The target was a HAD family phosphatase from a Chloroflexota bacterium.

Target sequence: MNSRAHAVIFDLDGLIVDTEPLHQESFNVLLARYGIDYVIAEEEYGREFVGVPVQENFDYLVARFKFPISIPKLIEERERIFISLVSDPRNLSVLPGARELIDRLNARGIPLALATGSARDEASAMLRGIGITNHFRAIVTASEVKRGKPAPDIYLRALEELGISGDECIALEDSASGVAAAQSAGLRVIAVPNRFTRHQDLSRANACVESLAEVNIGN

Starting minibinder: MTDEEIVQKARDFAETHSKDEFYDAIKEAGMTREDALRLSDLMIDNPEYSRALQFLADVLRRLRR

The predicted pose of the binder on its target:
């Protein structure tokens, strides 16, 4: 796939770093801490948790299991567990082609930005852990915007920081909500689904490829 | 032993042994489920302990209240 762009904006979760297994693990650590003899397997995690707001994740869990604390406190504890997991570089898996594409685009002098639904401390820990913090001219996280994907806010902020218009950029996204966010901000979008997002409707994307190794940004 | 010393020993053990060996060591030390939960509280905010925390989650699932 060949696309021309003056800048490229990357998603992080499920595109550069395979983070869903760590989200899954954070829920399972939480269950264990509350004495629940149950492990959420990958199939159940993908079906019931991925792409679902965190409140609904916990509505699902409290319908099945008893917890002695409120959902807001459960959410907070799960987040503390998650940040601990992603802060250990040994837990981080880079998705195919991501490092190579980032290096190749940097070598061509194409400015890169990150537009992630992760909080800033989570994103920072992941980028440090895989050694690519300095590869992005702009890093925009959930911490800097009021509305998350599929609202365009995160992509509009990234364009502002790059000083470039949306029609000059390509976004790389793994999910339908990310594709919608980028499209609403005026970017062309290449969808790169993973095993958790390939079932989603990605037809709004301008192209869809199997991995970042297949992405070719034209002159 | 202080909590800090126990946490550090658990962390060091988790770095060099399997999950099952960790569980066996916890049982041999006579640690209760309450003890394991308390250790997990001490570990949860420090990424140095992330592996030990994951192993301790396994301990918590396998020990009865």
């Amino acid at each position: 796939m060949n696309s021309r762009a003056h800048a490229v904006i990357f998603d992080l979760d499920g595109l550069i770093v395979d983070t869903e297994p760590l989200h899954q693990e954070s829920f399972n650590v939480l269950l264990a801490r509350y004495g629940i003899d149950y492990v959420i397997a990958e199939e159940e995690y993908g079906r019931e948790f991925v792409g679902v707001p965190v409140q609904e994740n916990f509505d699902y869990l409290v319908a099945r299991f008893k917890f002695p604390i409120s959902i807001p406190k459960l959410i907070e504890e799960r987040e503390r567990i998650f940040i601990s997991l992603v802060s250990d570089p040994r837990n981080l898996s880079v998705l195919p082609g991501a490092r190579e594409l980032i290096d190749r685009l940097n070598a061509r002098g194409i400015p890169l930005a990150l537009a992630t639904g992760s909080a800033r401390d989570e994103a920072s820990a992941m980028l440090r852990g895989i050694g690519i913090t300095n590869h992005f001219r702009a890093i925009v996280t959930a911490s800097e915007v009021k509305r998350g994907k599929p609202a365009p806010d995160i992509y509009l902020r990234a364009l502002e920081e790059l000083g470039i218009s949306g029609d000059e950029c390509i976004a790389l996204e793994d999910s339908a909500s990310g594709v919608a966010a980028a499209q609403s901000a005026g970017l062309r979008v290449i969808a790169v689904p993973n095993r958790f997002t390939r079932h989603q409707d990605l037809s709004r994307a301008n192209a869809c490829v199997e991995s970042l190794a297949e992405v070719n940004i034209g002159n | 032993m202080t909590d800090e010393e126990i946490v550090q020993k658990a962390r060091d053990f988790a770095e060099t042994h399997s999950k099952d060996e960790f569980y066996d060591a916890i049982k041999e030390a006579g640690m209760t489920r309450e003890d394991a939960l308390r250790l997990s509280d001490l570990m949860i905010d420090n990424p140095e302990y992330s592996r030990a925390l994951q192993f301790l989650a396994d301990v918590l699932r396998r020990l009865r209240r």

All structures and binding outcomes here were computed predictions, and none was measured in an experiment.

The first candidate was I44E, in the binder's third helix, where Ile44 lay against the target's Arg33 and Ile81. Predicted binding was greatly diminished, and no reliable bound arrangement emerged. Putting a carboxylate against nonpolar surface probably cost too much, even with an arginine nearby. The starting sequence remained the working design.

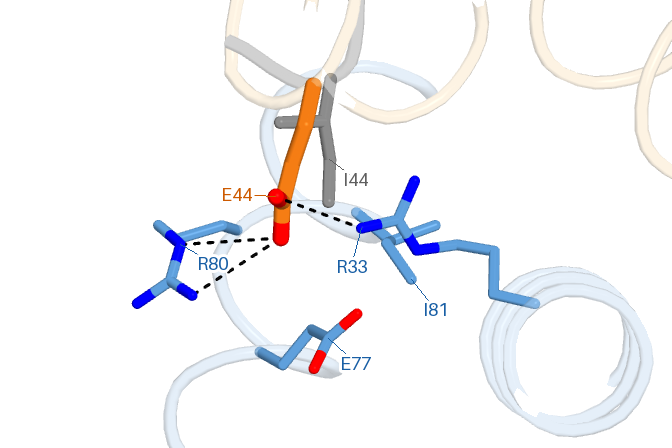
I44E with target Arg33, Glu77, Arg80 and Ile81, showing the old side chain in gray, the new one in orange and target residues in blue. Here and below, any dashes link polar atoms that lie close in one sampled model; the description keeps to bonds found in a majority of the models.

L37K changed a leucine in the same helix that rested on target Arg33. Basically, it pushed predicted binding upward, and it entered the working design. The lysine still leaned on that arginine, but brought like charges together. Elsewhere, binder Arg33, Ser50 and Leu53 lost interactions with target Ala32, Asp88 and Val29, respectively. These contacts did not explain the gain.

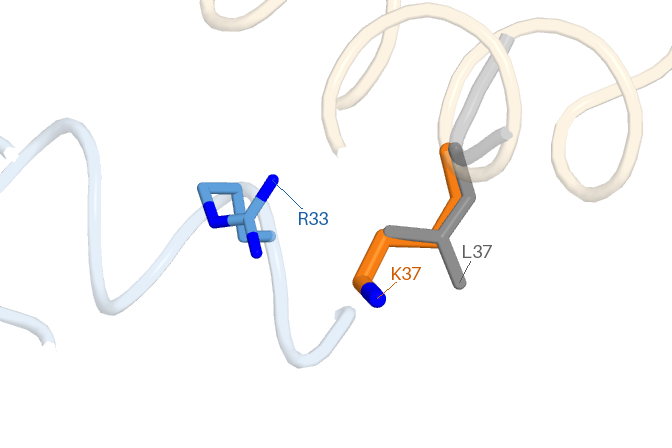
L37K with target Arg33.

R33E/D41M altered two third-helix residues: binder Arg33 grazed target Ala32 and Gly35, while binder Asp41 formed a salt bridge with the target's own Arg33. Should the pair be adopted, the model indicated, the target would be held far more weakly, so it was dropped. No dependable complex was predicted. Losing the salt bridge plausibly contributed, though the substitutions could not be separated.

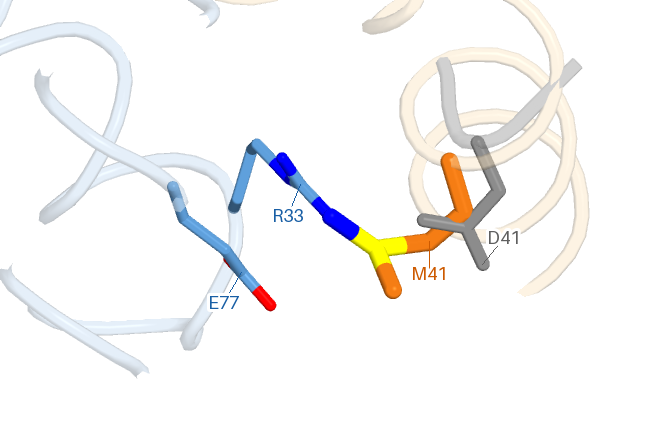
D41M with target Arg33 and Glu77.

R33N/R51Y was examined next. It replaced the same lightly engaged binder arginine, along with fourth-helix Arg51, which sat near the like-charged target Arg90. Predicted binding was severely diminished, and the pair was discarded. The binder could not be placed with confidence, leaving no contacts to show which substitution was responsible.

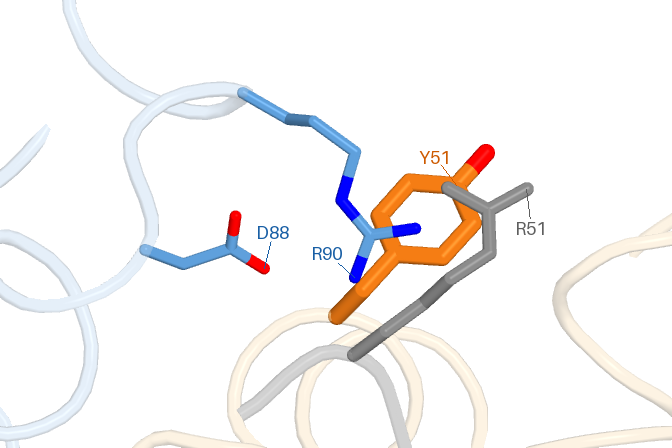
R51Y with target Asp88 and Arg90.

R33V/I44L paired another change to binder Arg33 with one at Ile44, which now touched target Glu77, Arg80 and Ile81. It pushed predicted binding essentially nowhere and was not kept. The valine found no lasting partner, while leucine preserved the isoleucine's contacts, as might be expected from its similar size and hydrophobicity. Binder Arg64 also reached target Gly35, and binder Arg65 paired with target Asp37.

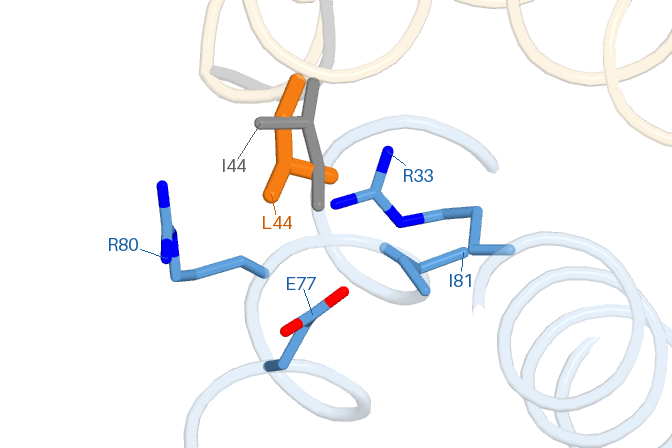
I44L with target Arg33, Glu77, Arg80 and Ile81.

I44M/R65Q changed that isoleucine and the binder's terminal arginine, which brushed target Gly35 and Asp37. With both adopted, the target was expected to be held more weakly, so neither was kept. Methionine retained the old contacts and added target Arg33, while glutamine had no stable partner. The flexibility of methionine may have been a cost, but it was not tested alone.

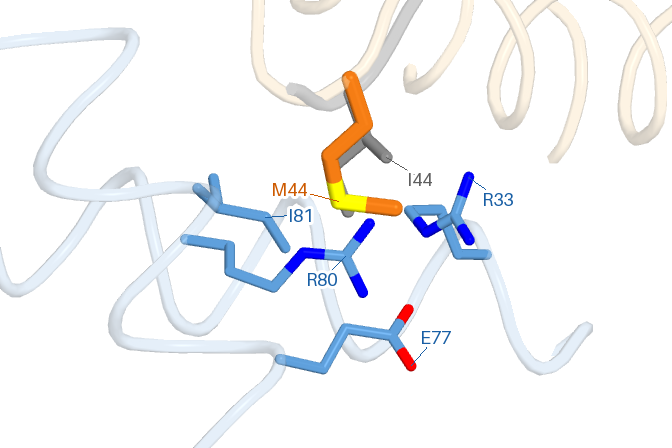
I44M with target Arg33, Glu77, Arg80 and Ile81.

N46A concerned the loop between the binder's third and fourth helices, where Asn46 only skimmed target Ser84. Predicted binding was diminished, and asparagine stayed. Alanine skimmed the same serine, and binder Ile44 and Ser50 even gained contacts, so the interface offered no explanation. Asparagine often stabilizes turns, and may have done so here.

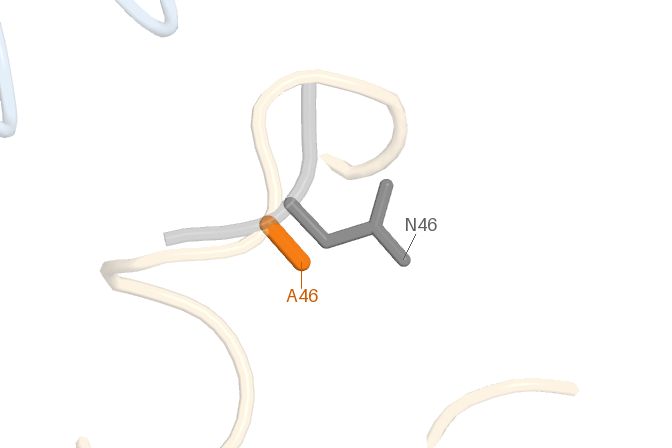
N46A, with no target residue close enough to be drawn.

Q54E changed a fourth-helix glutamine that hydrogen-bonded to target Glu25 and touched Leu85. Basically, it moved computed binding downward and was set aside. Glutamate touched both target residues, but could not donate the hydrogen bond. Placing its negative charge beside that of Glu25 was the likely problem.

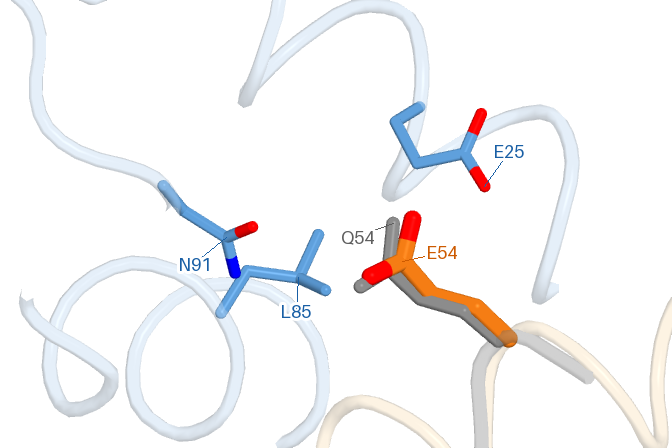
Q54E with target Glu25, Leu85 and Asn91.

R65Y returned to the binder's last residue, in marginal contact with target Gly35 and Asp37. Were it adopted, the target was predicted to be held about equally tightly, and the working design stood. Tyrosine made no persistent contact, while binder Arg64 formed a salt bridge with target Asp37, perhaps covering for its neighbor.

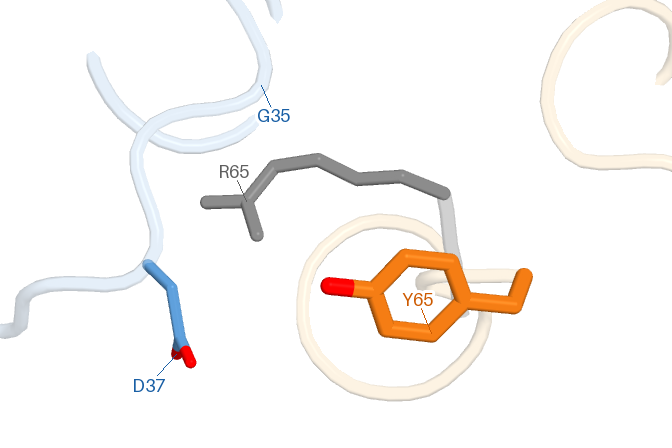
R65Y with target Gly35 and Asp37.

Then came R33F/R51H, replacing the binder arginines near target Ala32 and Gly35 and near target Arg90. Predicted binding was enhanced, and both joined the working design. Phe33 settled against target Gly35, while His51 lightly touched target Asp88 and Arg90. Binder Ser50 gained contacts with target Leu85 and Asp88, though binder Gln54 lost its hydrogen bond to target Glu25.

A flat ring can suit the exposed backbone of a glycine, and mostly neutral histidine may have eased repulsion. Neither could take sole credit, and since R33N/R51Y had also removed both charges, the choice of replacements evidently mattered.

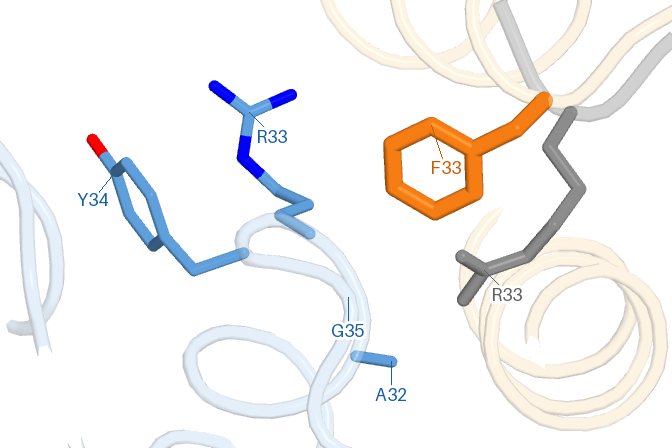
R33F with target Ala32, Arg33, Tyr34 and Gly35.

A57K/R64Q changed the fourth helix, where Ala57 sat against target Val29 and Arg64 against target Gly35. It drove predicted binding sharply downward and was rejected. Lysine spread across target Glu25, Asn28, Val29 and Ala32, forming a salt bridge with Glu25, and glutamine kept the Gly35 contact. However, binder Arg61 lost its hydrogen bond to the backbone of target Asn28. Crowding by the lysine was a plausible cause, although the glutamine could not be cleared.

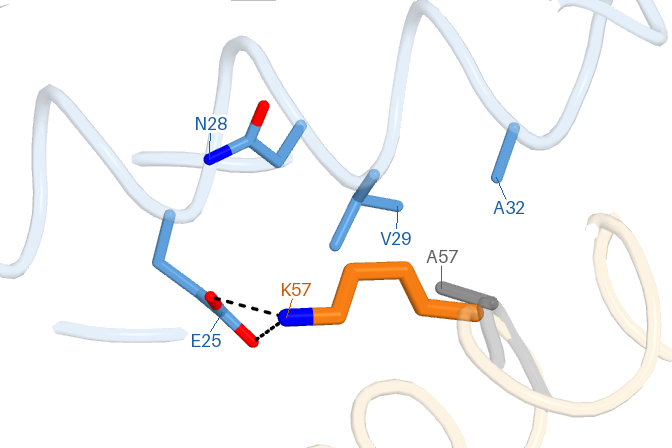
A57K with target Glu25, Asn28, Val29 and Ala32.

S40Q lengthened a third-helix residue that hydrogen-bonded to target Arg33. With it, the modelled grip on the target was weaker, so serine stayed. Glutamine kept the bond and also lay against the arginine, but binder Ile44, Ser50 and Arg61 lost contacts with target Arg33, Leu85 and Asp37, respectively. The extra length may have shifted how the binder sat.

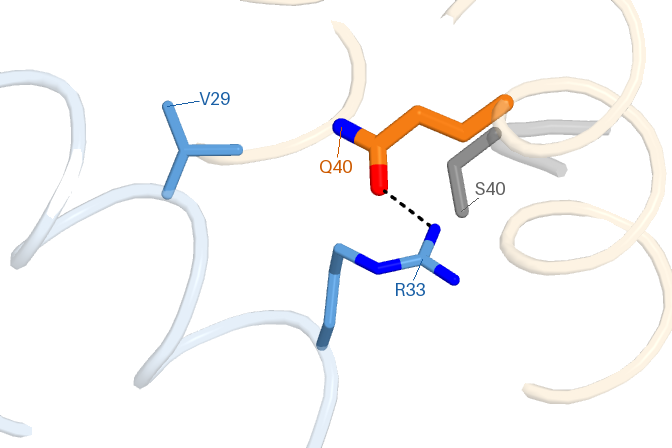
S40Q with target Val29 and Arg33.

S50Y was examined in the fourth helix, where Ser50 touched target Leu85 and hydrogen-bonded to Asp88 and Asn91. Computed binding was greatly diminished, and the substitution was dropped. Tyrosine contacted the same residues without those hydrogen bonds, and binder Arg61 lost its hold on target Asn28 and Asp37. The ring was probably too bulky for this small polar site.

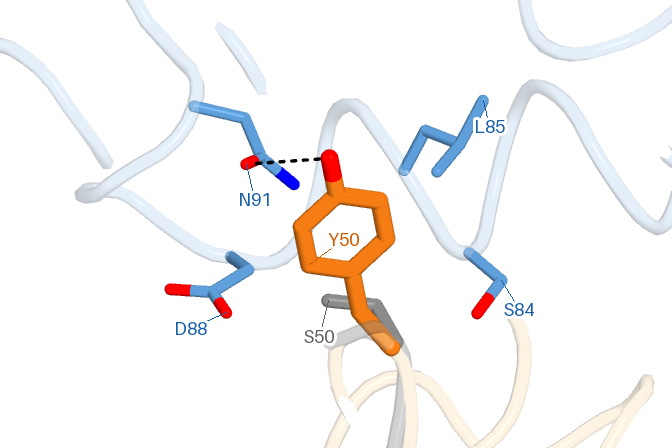
S50Y with target Ser84, Leu85, Asp88 and Asn91.

E15Y/E48Y replaced two binder glutamates: Glu15, in the first helix, formed a salt bridge with target Arg90, while Glu48, in a loop, only grazed it. Basically, the pair pushed predicted binding upward and was carried into the working design. Tyr15 hydrogen-bonded to Arg90, and Tyr48 had no consistent partner. Binder Pro47 gained contact with target Asp88, while binder Arg11 came near the like-charged Arg90. The salt bridge thus appeared replaceable, but the contacts did not clearly account for the improvement.

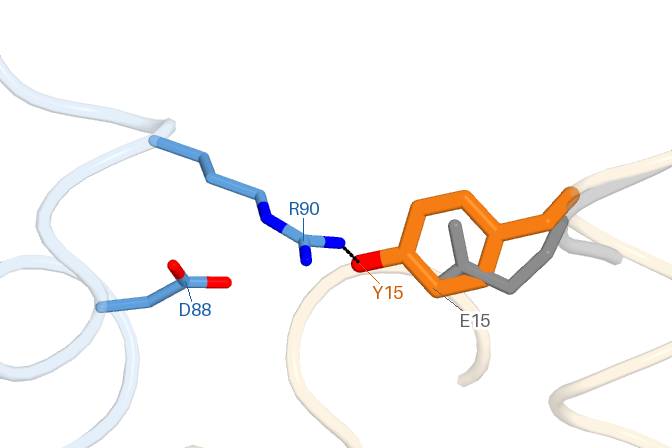
E15Y with target Asp88 and Arg90.

R11Y/R61H changed that first-helix Arg11 and fourth-helix Arg61, which hydrogen-bonded to the backbone of target Asn28 and touched Ala32, Asp37 and Val39. Should both be adopted, the prediction ran, the target would be held much more weakly, so they were left out. Tyr11 hardly reached target Arg90. His61 bonded to the backbones of target Asn28 and Ile36 and touched Leu31, Ala32 and Val39, but no longer Asp37. Binder Arg64 paired with that aspartate, while binder Pro47 lost target Asp88. Such mixed changes did not explain so large a decline.

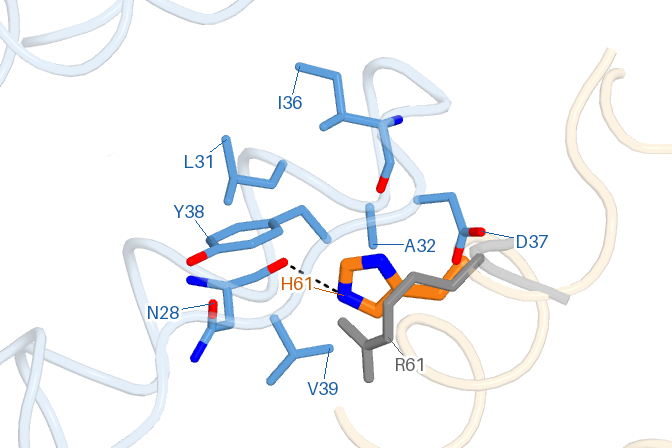
R61H with target Asn28, Leu31, Ala32, Ile36, Asp37, Tyr38 and Val39.

D41G removed the third-helix side chain that formed a salt bridge with target Arg33. Predicted binding was diminished, and aspartate was retained. Glycine scarcely touched the arginine, and new hydrogen bonds to it from binder Lys37 did not make up the difference. The lost charge pair likely mattered, as it may have in R33E/D41M, and glycine also tends to destabilize helices.

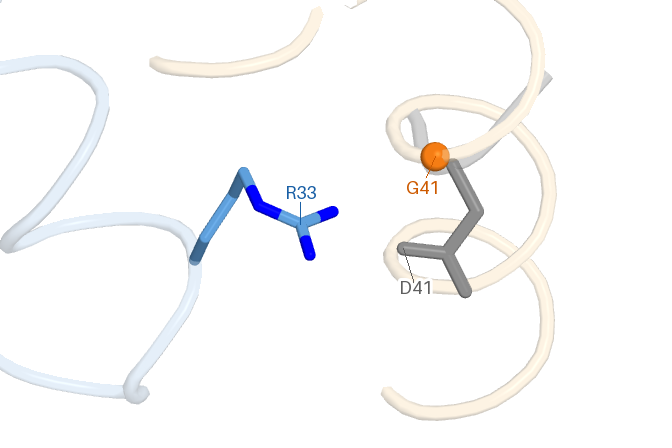
D41G with target Arg33.

The best design overall carried E15Y/R33F/L37K/E48Y/R51H. It was predicted to bind far better than the starting sequence, with a confidently modelled interface.

Final sequence: MTDEEIVQKARDFAYTHSKDEFYDAIKEAGMTFEDAKRLSDLMIDNPYYSHALQFLADVLRRLRR

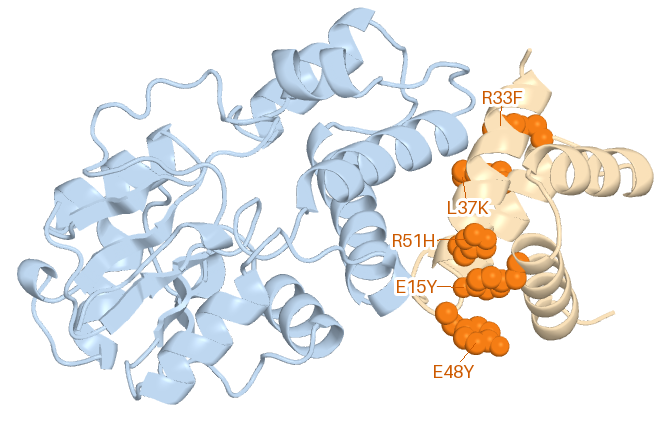
The whole final complex, with the target in pale blue, the binder in pale orange and side chains that differ from the start as orange spheres.

Overall, the predictions favored an interface carried by the binder's third and fourth helices. Around target Arg33, they preferred a small hydrogen-bonding serine at binder position 40, an acid at 41 and lysine over leucine at 37. Binder position 44 suited a branched hydrophobic side chain against target Ile81. Along the fourth helix, they favored serine at 50 for target Asp88 and Asn91, and a neutral amide at 54 beside target Glu25. Candidates that gave up the small Ala57, facing target Val29, or Arg61, reaching the target Asn28 backbone, fared much worse, although each carried a second substitution.

At the edges, the predictions favored binder Phe33 over target Gly35 and binder Tyr15 beside target Arg90, each as part of a pair, along with the loop's Asn46. The things to avoid were acids at binder positions 44 and 54, loss of the acid at 41, and added bulk at 40, 50 and probably 57, even where a larger side chain made new contacts.